# Side chain swaps in a minibinder for an Empedobacter lipocalin-like protein

The surface covered by this binder consisted mostly of β-strands and their neighbouring loops, with aromatic and aliphatic side chains set among polar and charged ones. It belonged to a lipocalin-like domain-containing protein from Empedobacter, and a 64-residue minibinder lay against it with two helices.

Target sequence: MVLGSFVVTNAQTESETLNWLQENKPTLDHVNCQAYNLYGDYFEITDDYVKLYNDEKQYCKIYWKDVTKVTTEDNFFYLISNKKVDDKNVQLKMLITNTPARESFVNALRHMVDLKTTIAKSKLF

Starting binder: QPLSPEERARLQRLMQRAAERFIRKAAAQSPDPENFQLTPEQQAQLEELLRFIINDFLWFLRNQ

Modelled complex:
Amino acid sequence: MVLGSFVVTNAQTESETLNWLQENKPTLDHVNCQAYNLYGDYFEITDDYVKLYNDEKQYCKIYWKDVTKVTTEDNFFYLISNKKVDDKNVQLKMLITNTPARESFVNALRHMVDLKTTIAKSKLF
Amino acid sequence: QPLSPEERARLQRLMQRAAERFIRKAAAQSPDPENFQLTPEQQAQLEELLRFIINDFLWFLRNQ
């Protein structure tokens, strides 16, 4: 049974996209944040941010409004923010080895980023 | 360059946790969890996952 297909349409709301991401985060095989030297076991997705954390009280939090892009490389994909540590962008490196699940997750991330950054850009005008 | 004992232990823990999580996920989706065994496809997927984690860990060490 294939769960969690994500099809981007103009009608999908922020709430629908957030709910999909929350329901489908178990498809993530691995997440890390190099900027904080963090290989986390727990991934939290909220309407304001994504957060990677571990049992040692270390975390990496990326607010949606600070995300500049979602990119892919092989089975990895990246949520890249405009914040920096040591002149390197703070980003999450994520792995999903199942190709349909990865494509759906990337589409949902891109849609969420588009919704959040378009709203922020509109408010600045 | 060889990993230090501390680096090797950290990598082994990351790999063990990833493998345990993969197996738990696969078993939960099995029609017969009490007699669960990884299929050859699932074994290959696990091996691929572990290779990605190893390569990512080594990349991290080179780029600190």

All structures and binding effects here are computed estimates that only experiments could confirm. A script made each candidate by swapping residues in the baseline, the best design up to that point.

## K25→S/L49→F

The binder swaps K25→S/L49→F were predicted to be harmful. K25, in helix 1, had hydrogen-bonded to the backbone of target P26 and formed a salt bridge with target D29, while L49, in helix 2, had rested against D29. The candidate could not be placed reliably on the target, so its contacts offered no explanation.

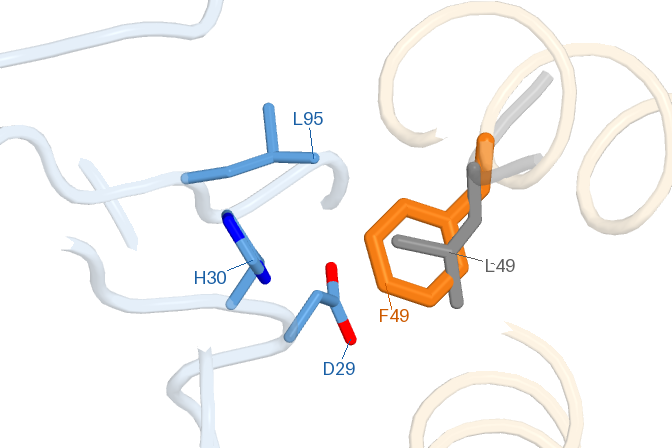
L49→F near target D29, H30 and L95, with the old side chain gray, the new one orange and target residues blue. In every panel, a dashed line is a polar contact in that particular model; the text counts only contacts that most of the models share.

## R21→I/L49→F

R21→I/L49→F came out behind in the prediction, again with an uncertain binding position. Binder R21, in helix 1, had only grazed target D29 and D41. The swap shared with the previous candidate suggested that phenylalanine might fit poorly at position 49, although it was never tested alone.

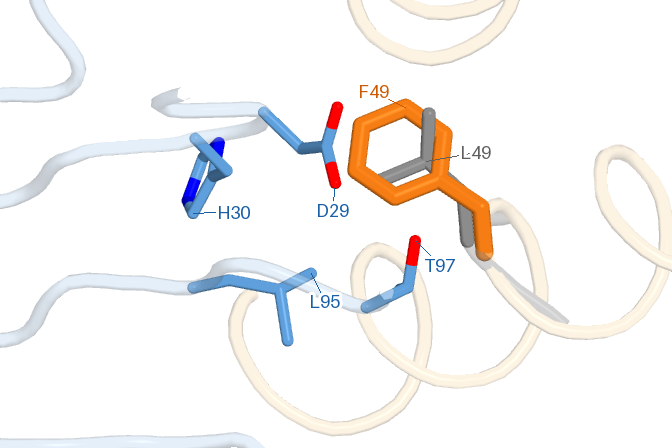
L49→F, laid onto the earlier design's pose, with target D29, H30, L95 and T97.

## L14→I/W59→E

The prediction put L14→I/W59→E ahead, and the pair became the baseline. In helix 1, isoleucine lay against target Y39 just as leucine had. In helix 2, tryptophan's contact with target Q34 gave way to a glutamate that brushed target K93. An acid near that lysine was chemically plausible, but neither swap could be credited separately.

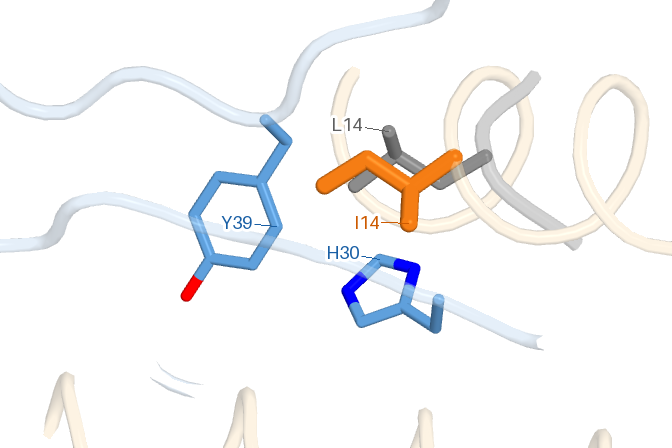
L14→I beside target H30 and Y39.

## K25→R

K25→R was predicted to be harmless, with no real gain, and was not kept. Like lysine, arginine is long, positive and able to donate hydrogen bonds. It preserved both the bond to the target's P26 backbone and the salt bridge with D29.

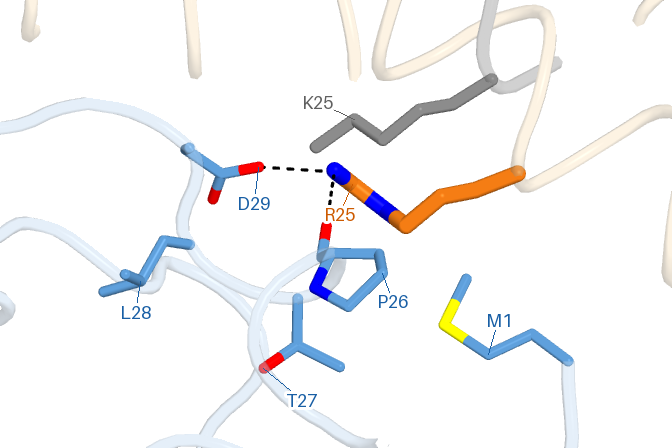
K25→R with target M1, P26, T27, L28 and D29.

## R21→E/L49→E

R21→E/L49→E fell far behind in the prediction and had no dependable placement on the target. The original arginine had sat loosely by target D29 and D41, and the leucine directly against D29. Adding negative charge beside these aspartates may have caused repulsion, though no reliable structure was available to check that inference.

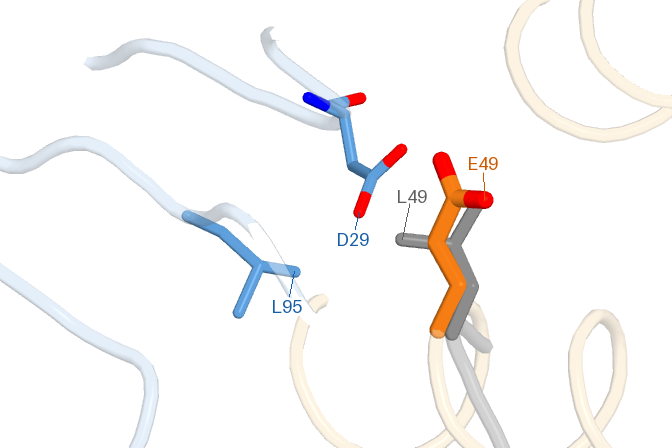
L49→E near target D29 and L95.

## R10→S/F57→I

R10→S/F57→I was predicted to be harmful. Binder R10, in helix 1, had hydrogen-bonded to both the backbone and side chain of target N37, whereas the much shorter serine made no lasting contact. In helix 2, isoleucine retained phenylalanine's contact with target Y39. The lost arginine bonds were therefore the more visible suspect.

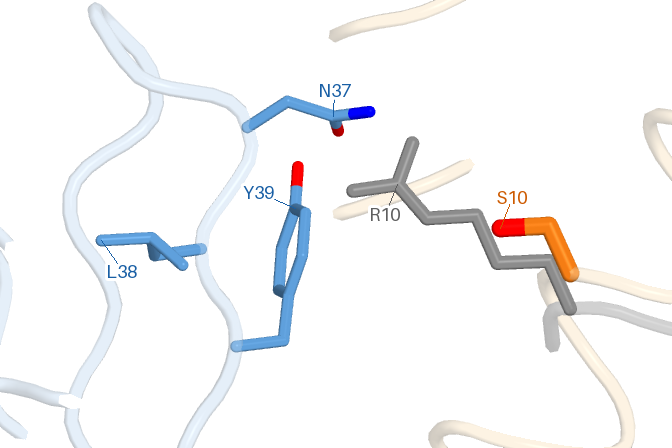
R10→S with target N37, L38 and Y39.

## F60→W

F60→W came out level in the prediction, leaving the baseline unchanged. At this helix 2 position, phenylalanine had been resting against target Q34, and the larger tryptophan reached N37 as well. Extra aromatic surface against these polar amides apparently offered little.

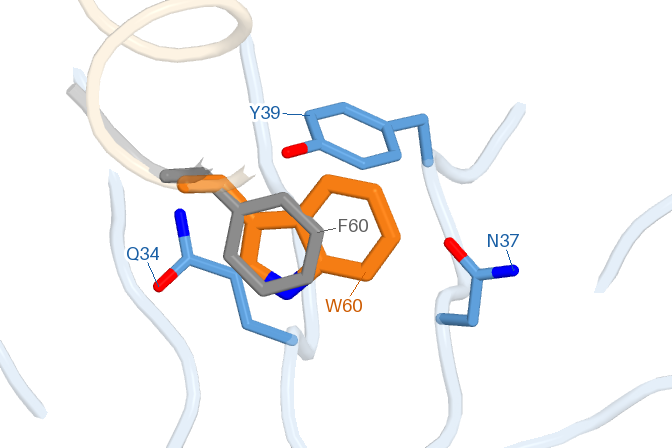
F60→W beside target Q34, N37 and Y39.

## R10→H/I14→Y

The prediction placed R10→H/I14→Y behind the baseline. Tyrosine at binder position 14 still leaned on target Y39, but histidine at 10 lost arginine's bonds to N37 and found no stable replacement. Its shorter reach was a plausible cause, although a cost from the bulkier tyrosine could not be excluded.

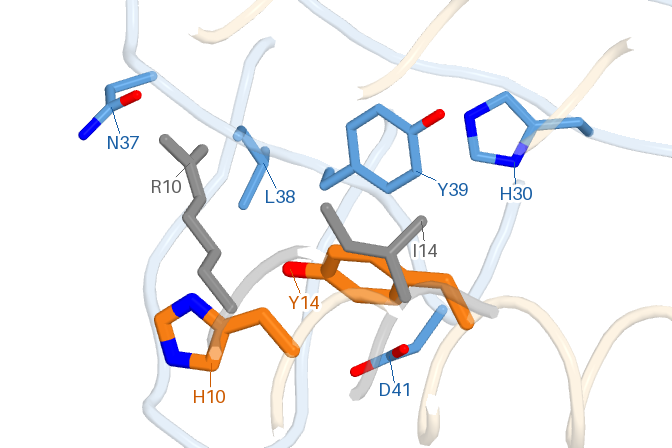
I14→Y and R10→H with target H30, N37, L38, Y39 and D41.

## R17→K/K25→E

R17→K/K25→E was predicted to be harmful. Binder R17, in helix 1, had lain against target D41 in a salt bridge, while the new lysine only skimmed D41 and D55. Glutamate at 25 lost the links to target P26 and D29, keeping just faint contact with M1 and P26. Binder F60 gained contact with target N32, but the overall result suggested a cost from disrupting helix 1's charge pairing.

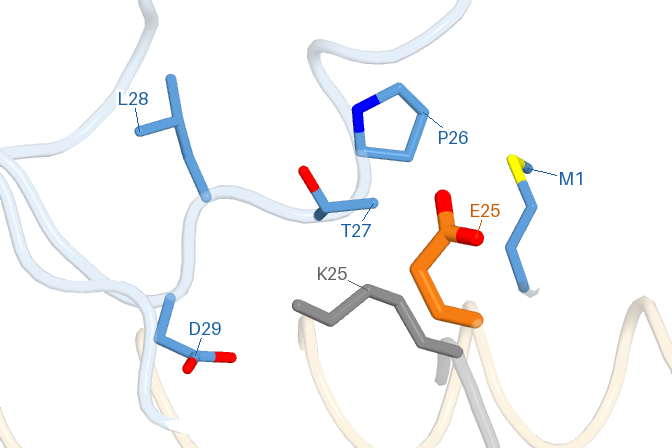
K25→E near target M1, P26, L28 and D29.

## R10→P

On its own, R10→P came out behind in the prediction. The hydrogen bonds to target N37 disappeared, and proline made no consistent contact. This tied a loss directly to binder position 10, though proline's tendency to disturb helices may have contributed along with the missing bonds.

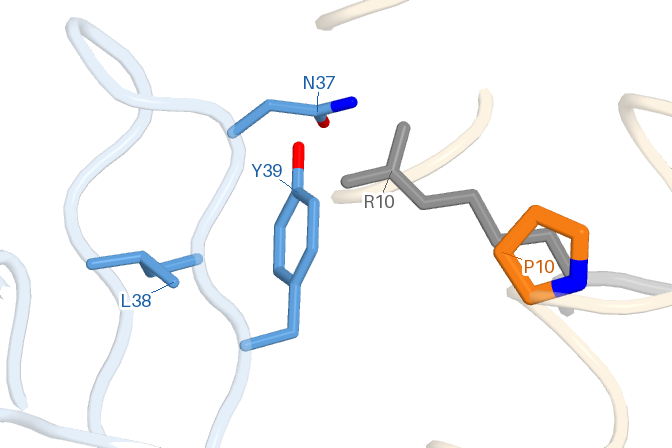
R10→P with target N37, L38 and Y39.

## L49→H/N63→Y

L49→H/N63→Y was predicted to be harmful. Histidine touched and hydrogen-bonded to target D29 and T97, where leucine had simply rested against D29. At the end of helix 2, asparagine's glancing contact with target K88 became a hydrogen bond through the tyrosine's backbone. These added contacts did not explain the decline.

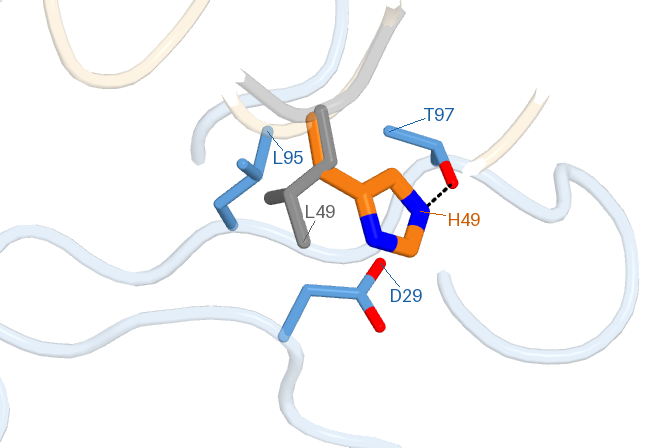
L49→H beside target D29, L95 and T97.

## R17→K/F60→N

R17→K/F60→N came out far ahead in the prediction and became the baseline. Lysine kept arginine's close contact and salt bridge with target D41 while also pairing with D55. Asparagine stayed against target Q34 and added a hydrogen bond to Y39, which phenylalanine's ring could not supply.

Elsewhere, binder K25 settled against target P26, binder D56 hydrogen-bonded to target H30, and the backbone of binder N63 bonded to target K88. Both swaps appeared to suit their polar surroundings, but their shares of the gain were unknown. The same lysine had engaged poorly alongside K25→E, so context seemed to matter.

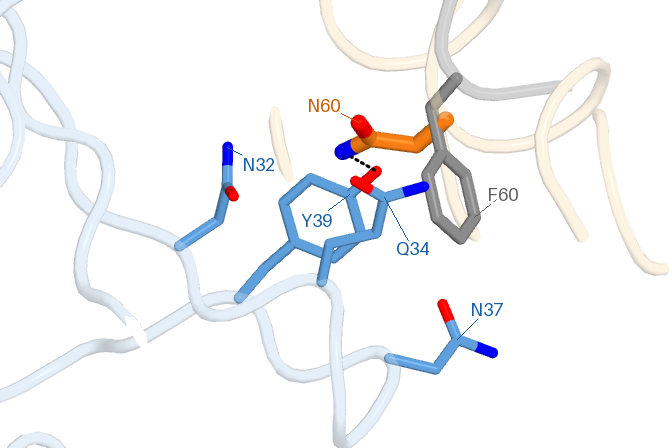
F60→N with target N32, Q34, N37 and Y39.

## R10→K/F52→Y

R10→K/F52→Y was predicted to be harmless but no improvement, and was set aside. Lysine reproduced arginine's bonds to target N37 and its contact with Y39, consistent with a need for a long, flexible donor. In helix 2, tyrosine kept phenylalanine's seat against target N75, F76, L95 and T97, adding contact with D74 and hydrogen bonds to D74 and N75. Binder K25 lost its close fit against target P26.

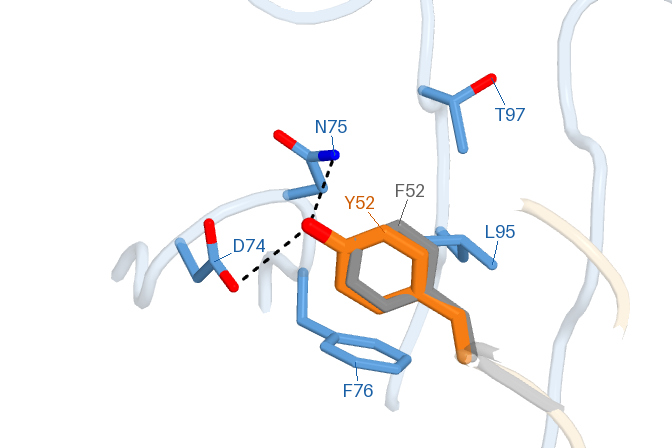
F52→Y among target D74, N75, F76, L95 and T97.

## R10→Y/E59→K

R10→Y/E59→K trailed the baseline in the prediction. Tyrosine stayed against target Y39 and bonded to the backbones of N37 and Y39, but lost arginine's bond to the N37 side chain. Binder E59 had by then formed a salt bridge with target K93, which the like-charged lysine gave up for a faint touch on E73.

Binder K25's packing against target P26 and binder D56's bond to target H30 also disappeared. Either swap could have been responsible for the decline.

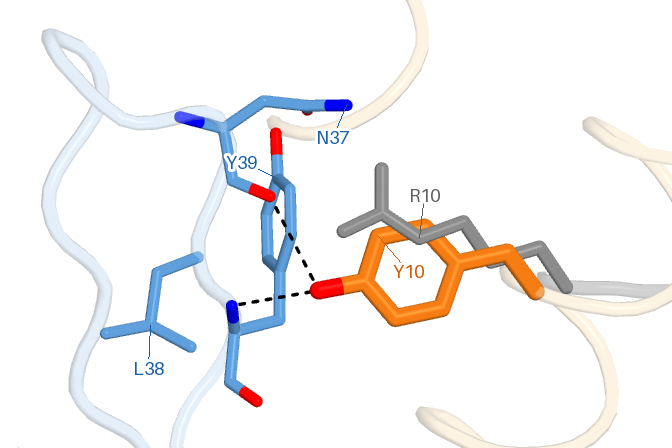
R10→Y beside target N37, L38 and Y39.

## K17→R/E48→I

K17→R/E48→I was predicted to be harmful. Restoring arginine preserved the contact and salt bridge with target D41 but dropped the bridge to D55. Binder E48, in helix 2, had only brushed target T97 in this baseline, and isoleucine found no regular partner. Binder D56 also lost contact with target F76. The result was consistent with lysine suiting position 17 better, without isolating that effect.

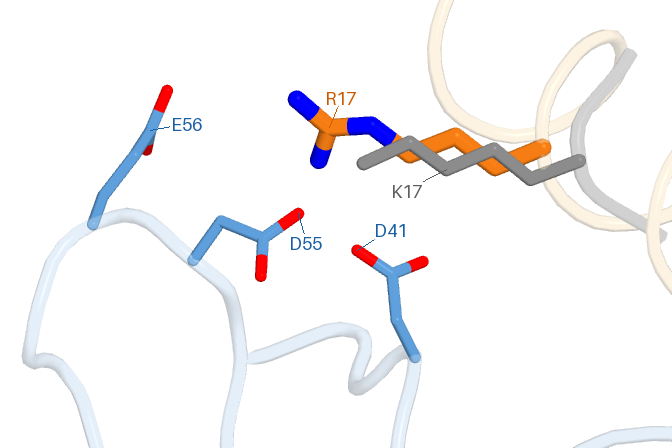
K17→R with target D41, D55 and E56.

## K17→H

K17→H came out behind in the prediction. Histidine, shorter and usually uncharged, offered a hydrogen bond to target D41 in place of lysine's salt bridges to D41 and D55. Binder K25 also stopped resting against target P26. A hydrogen bond alone seemed a poor substitute for charge at this acidic patch.

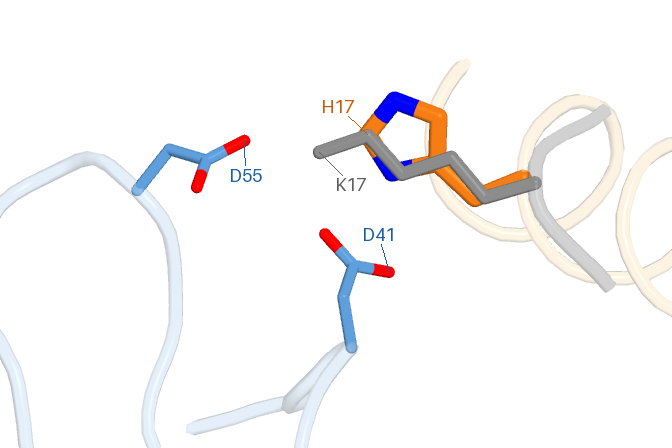
K17→H near target D41 and D55.

## K25→I/F52→Y

The prediction left K25→I/F52→Y about even with the baseline, and neither swap was carried forward. Isoleucine lay against target M1, giving up lysine's hold on P26, L28 and D29. Tyrosine again kept the aromatic contacts and hydrogen-bonded to target D74 and N75.

Meanwhile, binder R21 came to rest against target P26 and bonded to the backbones of P26 and L28. That compensation may explain why a positive charge at 25 was dispensable here.

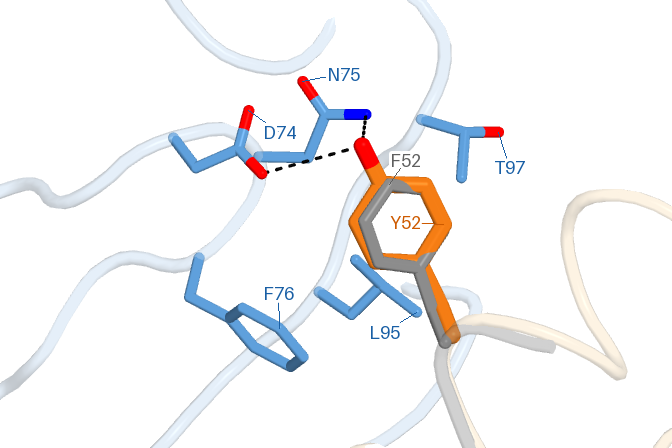
F52→Y with target D74, N75, F76, L95 and T97.

## K17→A

K17→A was predicted to be harmful. Alanine scarcely reached target D41 and could form no salt bridge with it or D55, and binder K25 again lost its snug contact with target P26. Together with the histidine result, this pointed to the value of a long, positive side chain at 17.

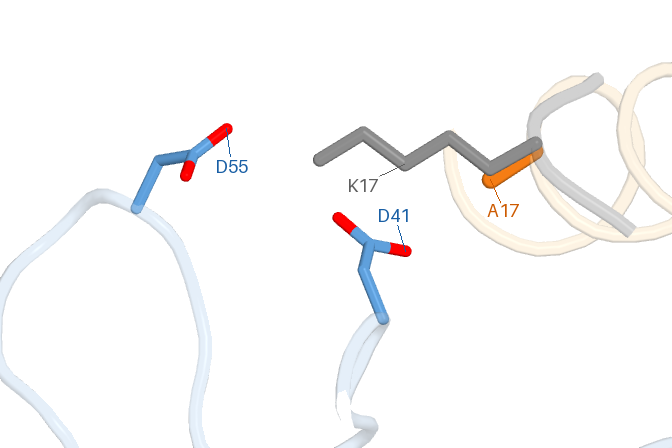
K17→A beside target D41 and D55.

## D56→T

D56→T was predicted to be helpful and became the baseline. In helix 2, aspartate had hydrogen-bonded to target H30 and N32, touched F76 and K93, and formed a salt bridge with K93. Threonine instead nestled against target Q34 and Y39 while holding K93 through a hydrogen bond. Its methyl and hydroxyl groups may have suited this partly enclosed, mixed surface better than a charged group.

The effects spread further. Binder Q45 gained contact with target T97, and binder E48 touched and hydrogen-bonded to target N75. Binder K17 lost its packing against target D41, while binder K25 lost its packing against target P26 and its bridge to D29. The gain may thus have reflected a wider resettling of the interface.

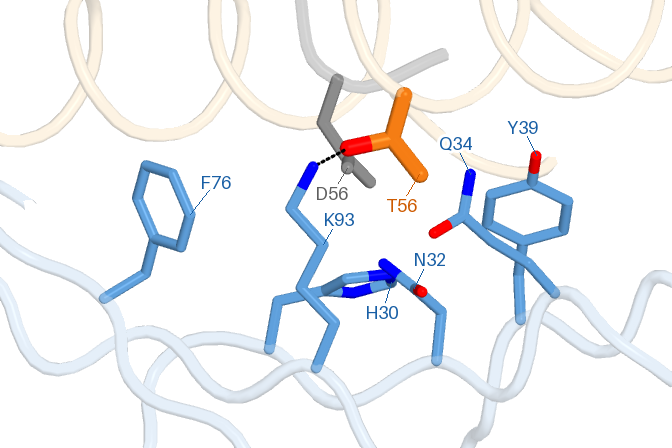
D56→T among target H30, N32, Q34, Y39, F76 and K93.

## The final design

The best design carried L14→I/R17→K/D56→T/W59→E/F60→N. It came out far ahead of the starting binder in the prediction, with a confidently modelled interface.

Final binder: QPLSPEERARLQRIMQKAAERFIRKAAAQSPDPENFQLTPEQQAQLEELLRFIINTFLENLRNQ

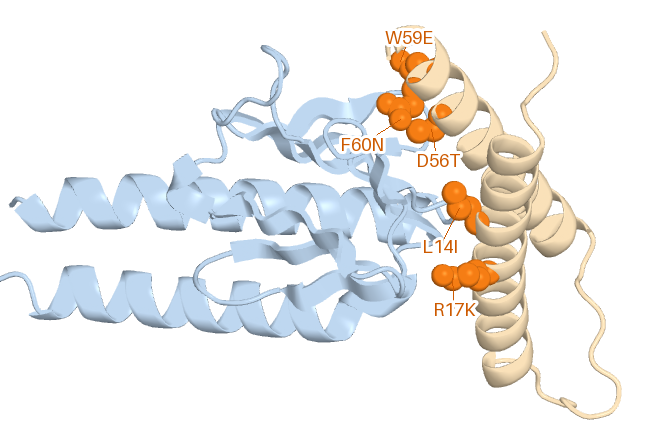
The final complex, with the target pale blue, the binder pale orange and side chains that differ from the start shown as orange spheres.

## What the predictions favored on this target

On helix 1, the predictions favored long, positive side chains. Arginine or lysine at binder position 10 reached target N37, while candidates with serine, histidine, proline or tyrosine fell behind. Lysine at 17 paired with target D41 and D55, and binder R13 and R21 extended this charge matching to target E56 and D41. Position 25 was more flexible, accepting arginine and, alongside F52→Y, isoleucine.

Nonpolar residues carried the middle of the modelled interface. Binder I14 and F57 lay against target Y39, and binder I53 against target H30. Position 52 accepted phenylalanine or tyrosine against target F76 and L95. Leucine remained the preferred choice at 49, beside target D29, H30 and L95: every candidate replacing it fell behind, though each also carried another swap.

Toward the end of helix 2, the favored residues were polar. Threonine at binder position 56 combined packing with a hydrogen bond to target K93, and glutamate at 59 supplied that lysine's charge partner. Asparagine at 60 rested against target Q34 and, in the final model, bonded to N37. Only threonine's benefit was shown by a single swap.

The predictions argued against shortening the side chains at 10 and 17 and, less directly, against placing acids near target D29 and D41 or a positive charge opposite K93. They also gave little reason to add aromatic bulk at 60 simply to make more contacts.